The target was a TIGR04076 family protein from Clostridium.

Target sequence: MSGDRKFRLTVKEVVKNDCPAGHKVGDTFEFGRGCPEGLCITAFHAVYPLVLPFWCNAGIPWEKDKNKVKVTCPDSNSLVTFELENLSDNVDK

Starting minibinder sequence: SSMFAKELKELSKNHPDVARVLKDAHDEVVRQAKKDPDAAKLLKNVQGQVYSLNVLQKKFGTVSPAPVAAVKSRGEIIARNVKKLN

Folding the sequences together gives this model.
Amino acid sequence: MSGDRKFRLTVKEVVKNDCPAGHKVGDTFEFGRGCPEGLCITAFHAVYPLVLPFWCNAGIPWEKDKNKVKVTCPDSNSLVTFELENLSDNVDK
Amino acid sequence: SSMFAKELKELSKNHPDVARVLKDAHDEVVRQAKKDPDAAKLLKNVQGQVYSLNVLQKKFGTVSPAPVAAVKSRGEIIARNVKKLN
């Protein structure tokens, strides 16, 4: 029951120069309770606050799809933009 | 947007120092986006950071220090780094 949290993070755009950690458009990272292997720690730190609403079974109210949100790594050399998707089961069932 | 303003006001009730940091980050992103539109991509981060703490506050009646510190740090980093785009 309490292990059904699932998220997907996808690189959607590298806005500036190449990412120093090597992240490229199309790269995906799936995770739940554990941190995803291979994700840059700076990027994870930027994404972390947006996982929390999903963990609390809240949608993202300003998004068309309330289970998705764009989050941009603030490394000014690259500005890698990710899409975070909530794939968790509905725990209220 | 008006939703951001409402969420920021809500955050200020319990975490006024974080709300100030995130407001300042928002305003700096807006200022830099006039010079480099790519900076606008960071507006969603700030909006989400405010919302995240408000969701935790509503669900649990309080927010643990670690998420509060992380969100404050993210706001400070955004404000500093967005200036480097120009």

All structures and binding effects here were predicted by a model, and experiments might show otherwise.

## Ile78 to arginine

Arginine in place of Ile78, in the binder's fourth helix, was predicted to be severely damaging. The isoleucine had only grazed the target's Pro74, and the mutant could not be placed on the target with confidence. So slight a contact did not explain the loss, though a long, charged side chain may have fitted poorly there. The starting design remained the parent, the design on which the next mutant was built.

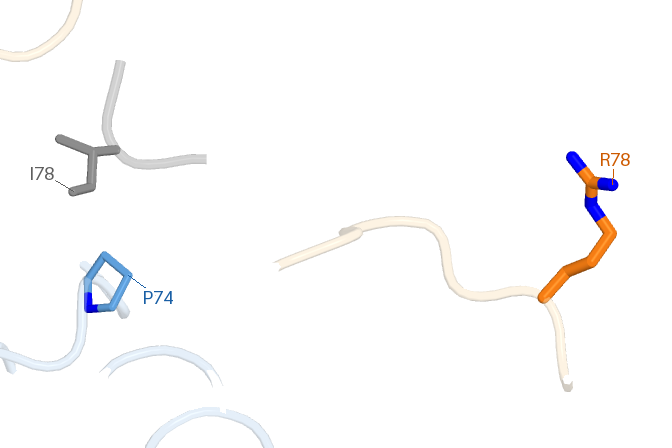
Arginine in place of Ile78 near target Pro74, overlaid on the parent's pose, with the old side chain gray, the new one orange and target residues blue. In every panel, a dashed line is a polar contact in that particular model; some don't hold up in repeat predictions, and the text doesn't count them.

## Asp36 to glutamine

With glutamine in place of Asp36, in a binder loop, predicted affinity rose. The aspartate had formed a salt bridge with target Lys16, which the neutral glutamine hardly reached. Binder Asp38 also lost its hold on that lysine, while binder Phe60 settled against target Cys56. The new packing may have helped, but the contacts gave no clear reason for the gain. This mutant became the parent.

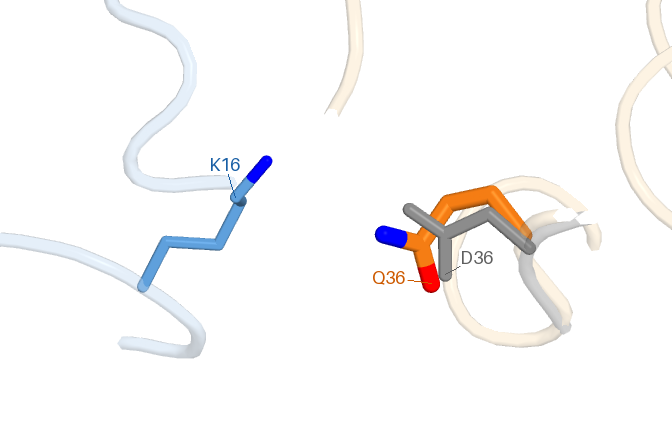
Glutamine in place of Asp36, with target Lys16.

## Leu85 to alanine

Alanine in place of Leu85, in the binder's C-terminal loop, was predicted to destabilize the complex greatly. Leucine had rested against target Leu79, whereas alanine made no lasting contact. Farther away, binder Asp38 and Lys41 lost their packing on target Val15, and Asp38 drew near the like charge of target Glu13. The leucine may have anchored this edge of the interface, and it was kept.

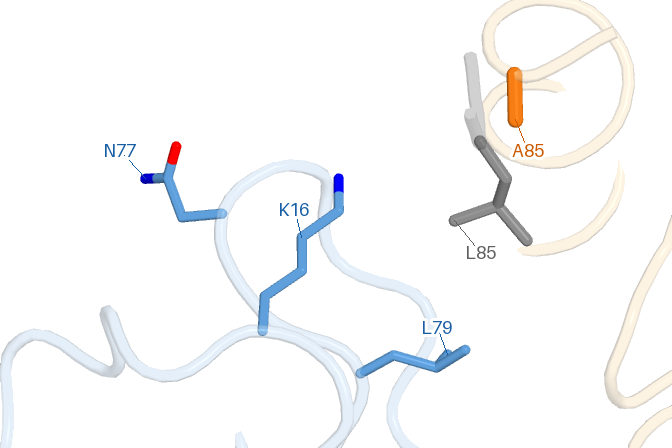
Alanine in place of Leu85, with target Lys16, Asn77 and Leu79.

## Leu85 to valine

Valine in place of Leu85 also left the binder far less likely to bind, by the model. Although hydrophobic, valine lost the contact with target Leu79 and found no steady replacement. Together with alanine, this suggested that the position needed leucine's reach. The parent was unchanged.

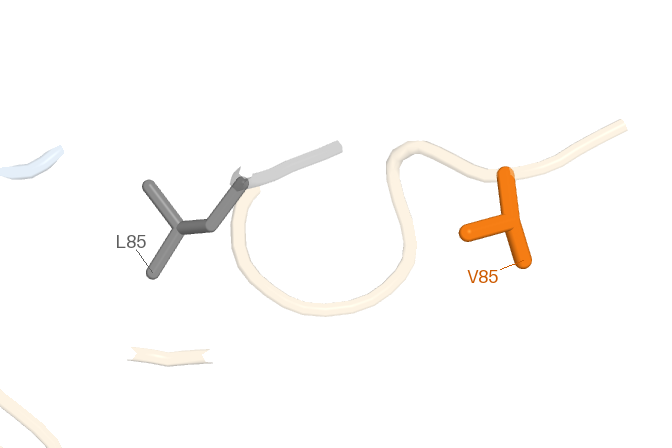
Valine in place of Leu85, with the parent overlaid on the mutant's pose and no target residue near enough to draw.

## Gln47 to proline

Proline in place of Gln47, in the binder's third helix, made predicted affinity fall sharply. Both residues lay against target Trp62, and binder Lys41 even gained a backbone hydrogen bond to target Thr72, so the contacts did not account for the fall. Proline lacks the amide hydrogen that helical hydrogen bonding requires, and it probably strained the helix. The substitution was dropped.

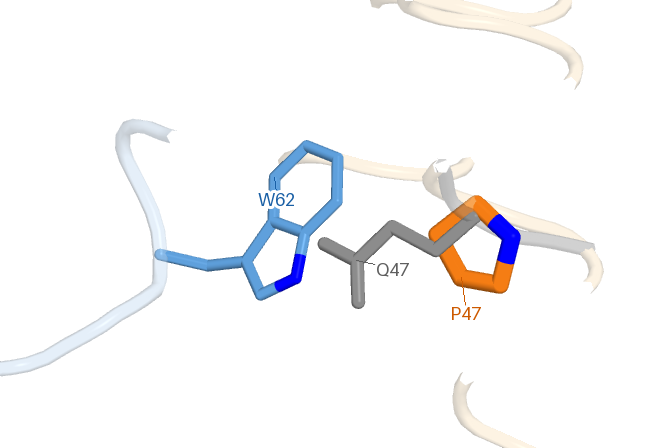
Proline in place of Gln47, with target Trp62.

## Tyr51 to aspartate

The mutant with aspartate in place of Tyr51, also in the third helix, was far inferior by the score. Tyrosine had nestled among the target's Pro53, Ile60, Pro61 and Trp62 and hydrogen-bonded to the backbone of its Gly59. With aspartate, no reliable binding arrangement emerged. A small carboxylate, costly to remove from water, was presumably a poor substitute for an aromatic ring on this nonpolar patch. Tyrosine stayed.

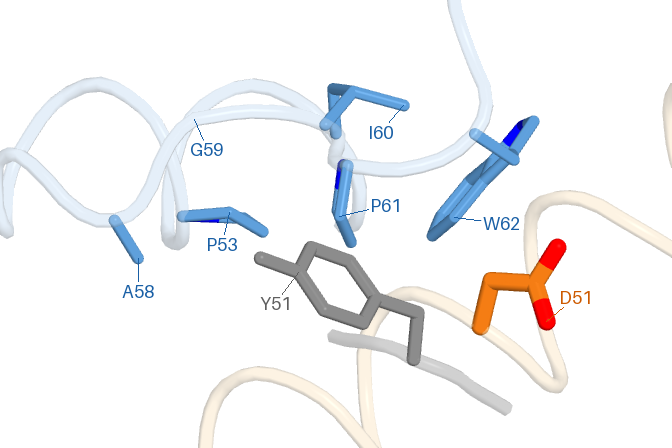
Aspartate in place of Tyr51, with target Pro53, Ala58, Gly59, Ile60, Pro61 and Trp62.

## Ser52 to isoleucine

Isoleucine in place of Ser52, the next residue along the helix, was predicted to be highly damaging. Serine had hydrogen-bonded to the backbone of target Pro49 and sat against target Pro53, but the mutant's position on the target was uncertain. Isoleucine has no hydroxyl for that bond, and its branched bulk may have crowded a close approach between helices. It was not retained.

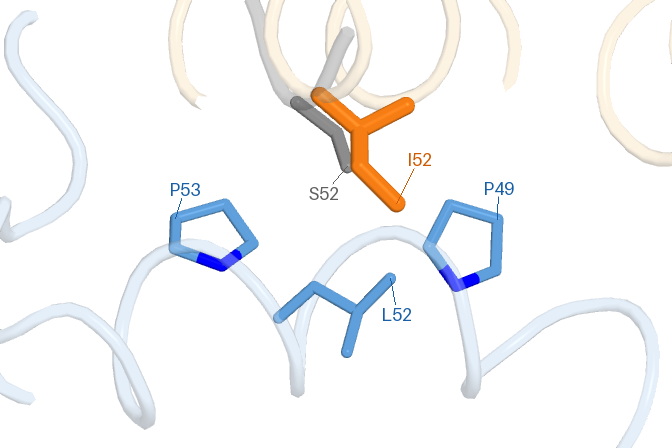
Isoleucine in place of Ser52, with target Pro49, Leu52 and Pro53.

## Arg74 to glutamate

Glutamate in place of Arg74, in the binder's fourth helix, was predicted to stabilize the complex. Like arginine, it hydrogen-bonded to the target's His45 and packed against that histidine and neighboring Ala46. The unchanged contacts left the gain unexplained, although the surroundings may have suited a negative charge better than a positive one. This mutant became the parent, now carrying Gln36 and Glu74.

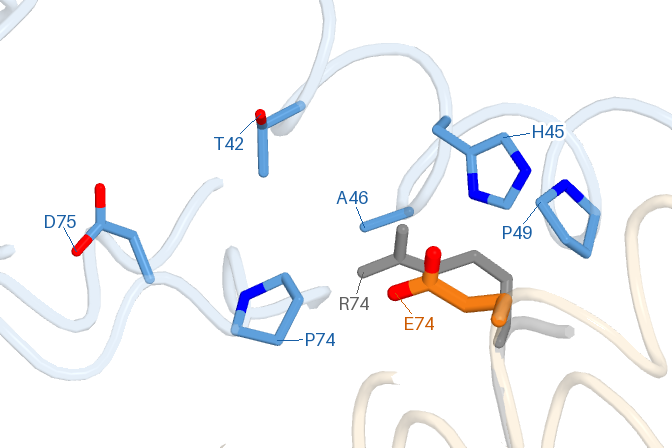
Glutamate in place of Arg74, with target Thr42, His45, Ala46, Pro49, Pro74 and Asp75.

## Leu42 to tryptophan

Tryptophan in place of Leu42, in the third helix, was predicted to be tolerated, with no clear benefit. Leucine had touched the target's Thr72 and Pro74. The larger ring also reached target Cys73, Ser76 and Leu79, and hydrogen-bonded to the backbone of Thr72 and Cys73. The cost of accommodating it may have offset the wider contact, and the parent kept leucine.

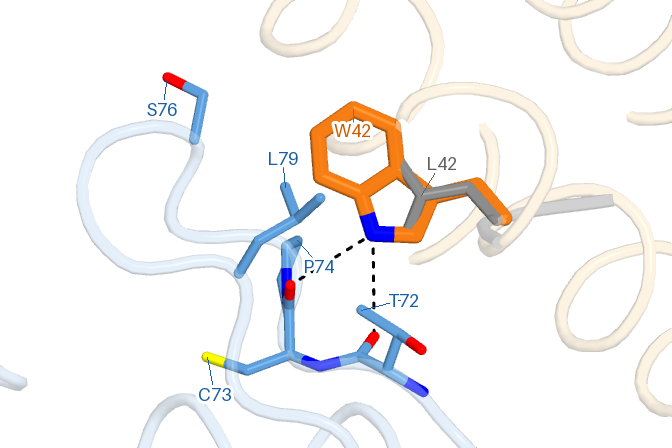
Tryptophan in place of Leu42, with target Thr72, Cys73, Pro74, Ser76 and Leu79.

## Ser52 to glutamate and Glu74 to serine

With glutamate in place of Ser52 and serine in place of Glu74, predicted affinity fell steeply. Binder Glu52 pressed against target Pro49, Leu52 and Pro53 without serine's hydrogen bond to the backbone. Binder Ser74 only brushed target His45, although binder Ser73 picked up a hydrogen bond to it. Either substitution or both could have caused the loss, and neither was carried forward.

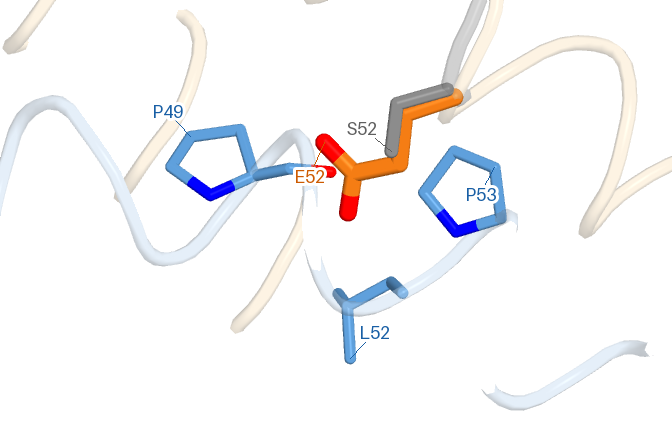
Glutamate in place of Ser52, with target Pro49, Leu52 and Pro53.

## Met3 to phenylalanine and Ala70 to isoleucine

Phenylalanine in place of Met3, in the first helix, together with isoleucine in place of Ala70, in the fourth, was predicted to be advantageous. Phe3 kept methionine's contacts with target Pro61 and Trp62, rings that suit an aromatic partner. Ile70 kept alanine's contact with target Tyr48 and extended to target His45. Binder Lys44 also gained packing on target Trp62, while binder Leu56 left target Leu52. Fuller nonpolar packing was a plausible cause, but neither substitution was tested alone. Both entered the parent.

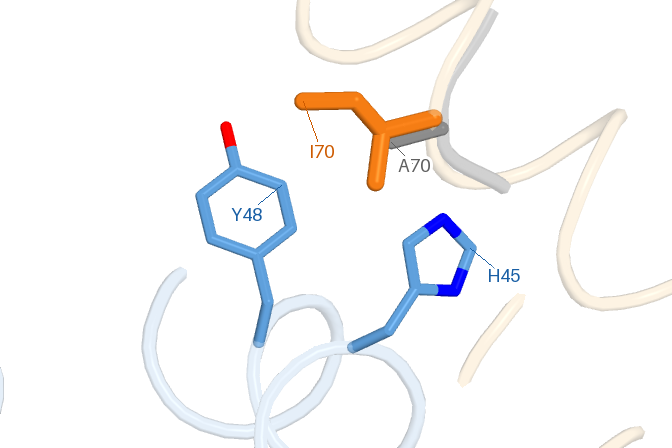
Isoleucine in place of Ala70, with target His45 and Tyr48.

## Gln49 to leucine

Leucine in place of Gln49, in the binder's third helix, left predicted affinity about level. Both side chains leaned on target Pro49, and binder Ser52 now packed there too. The contact apparently did not depend on glutamine's polar tip. The parent stood.

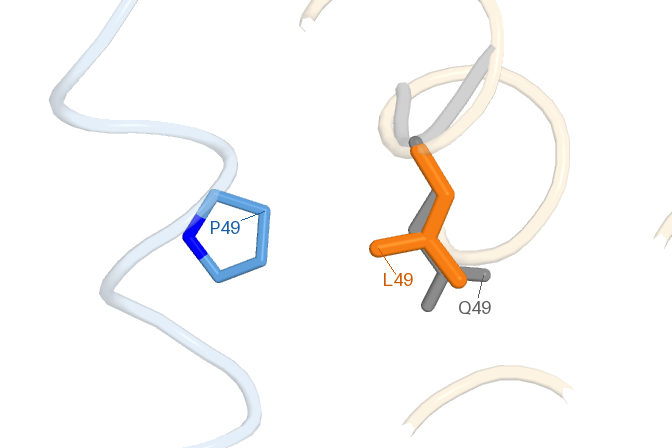
Leucine in place of Gln49, with target Pro49.

## Glu74 to lysine

Lysine in place of Glu74 was predicted to destabilize the complex markedly. It preserved the hydrogen bond to target His45 and the packing on His45 and Ala46, though binder Ile70 slipped off the histidine. Since arginine had also fared worse than glutamate, a positive charge seemed unfavorable here. Glutamate was retained.

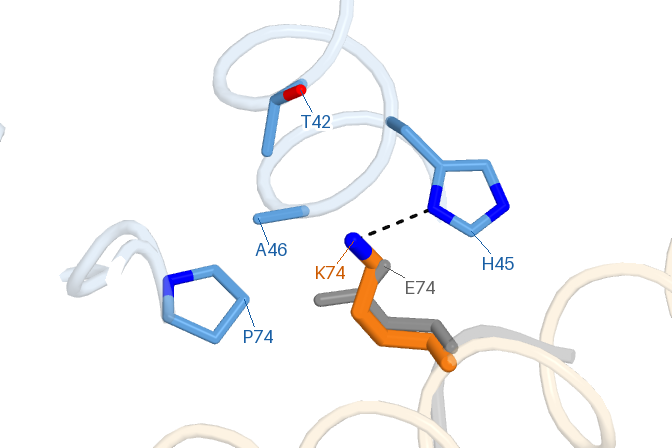
Lysine in place of Glu74, with target Thr42, His45, Ala46 and Pro74.

## Lys84 to glutamate

With glutamate in place of Lys84, at the end of the fourth helix, the mutant was about as likely to bind as the parent, by the model. Lysine had scarcely met target Ser76, whereas glutamate hydrogen-bonded to it. Competition from water may have made that bond worth little, and the substitution was not adopted.

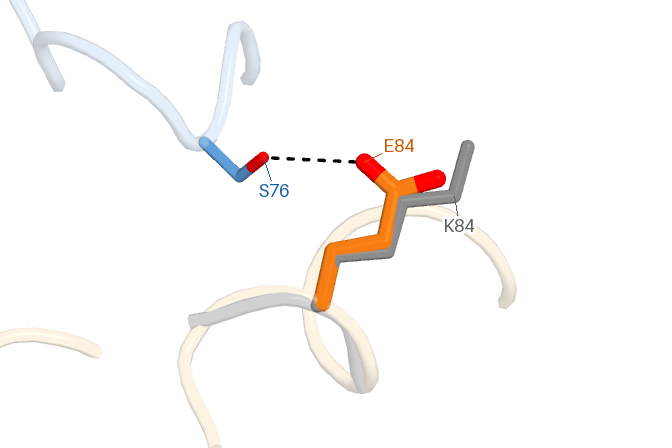
Glutamate in place of Lys84, with target Ser76.

## Glu74 to aspartate

Aspartate in place of Glu74 was greatly inferior by the score. The shorter side chain lost the target's His45 and Ala46 and only skimmed its Ser76 and Asn77. Along the same binder helix, Ile70, Val71 and Ile77 parted from target His45, Pro49 and Pro74, respectively. Negative charge alone appeared insufficient without the length to reach His45, and the parent kept glutamate.

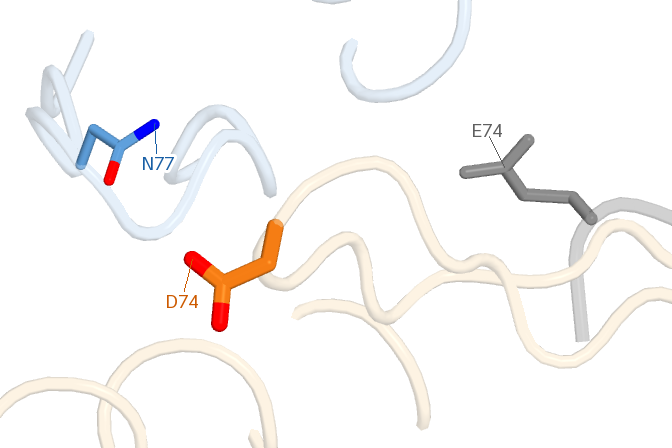
Aspartate in place of Glu74 near target Asn77, with the parent overlaid on the mutant's pose.

## Asp38 to alanine

Alanine in place of Asp38, early in the third helix, was predicted to be roughly neutral. In this parent, the aspartate lay against target Val15 and again formed a salt bridge with target Lys16. Alanine made only glancing contact with target Val15 and Leu79, suggesting that the bridge had contributed little. The substitution was not carried forward.

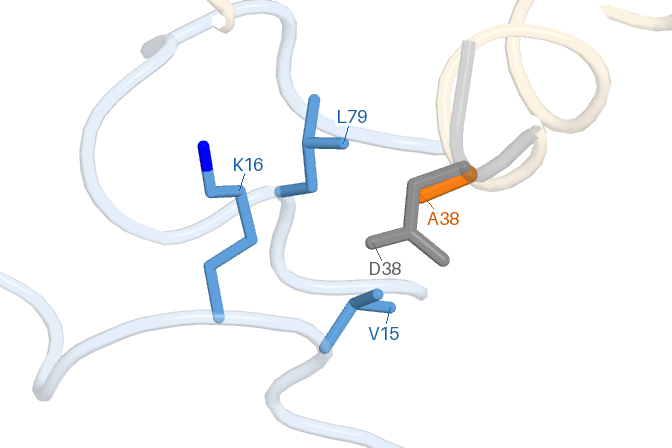
Alanine in place of Asp38, with target Val15, Lys16 and Leu79.

## The resulting design

The best design carried phenylalanine in place of Met3, glutamine in place of Asp36, isoleucine in place of Ala70 and glutamate in place of Arg74. It was far superior to the starting design by the score, and its interface was predicted with confidence.

Final sequence: SSFFAKELKELSKNHPDVARVLKDAHDEVVRQAKKQPDAAKLLKNVQGQVYSLNVLQKKFGTVSPAPVAIVKSEGEIIARNVKKLN

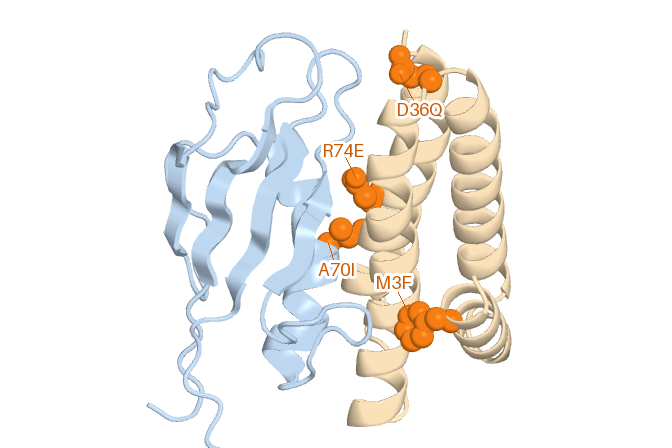
The final complex, with the target pale blue, the binder pale orange and the substituted side chains as orange spheres.

The predictions favored a binder that met this target mainly through its third and fourth helices. In the third, they favored aromatic Tyr51 on the target's Pro53, Pro61 and Trp62, and small, hydrogen-bonding Ser52 at the backbone of target Pro49. In the fourth, they preferred Glu74, an acid long enough to reach target His45. Just beyond it, position 85 appeared to need a nonpolar side chain of leucine's length to meet target Leu79. The binder's bulkier Phe3 and Ile70 were favored as a pair, and glutamine was preferred to aspartate at position 36.

Extra contacts at binder positions 42 and 84 brought no predicted gain, and positions 38 and 49 accepted the nonpolar replacements tried. The predictions argued against proline at 47, aspartate at 51, bulk at 52, a positive or short side chain at 74, arginine at 78 and a shortened side chain at 85.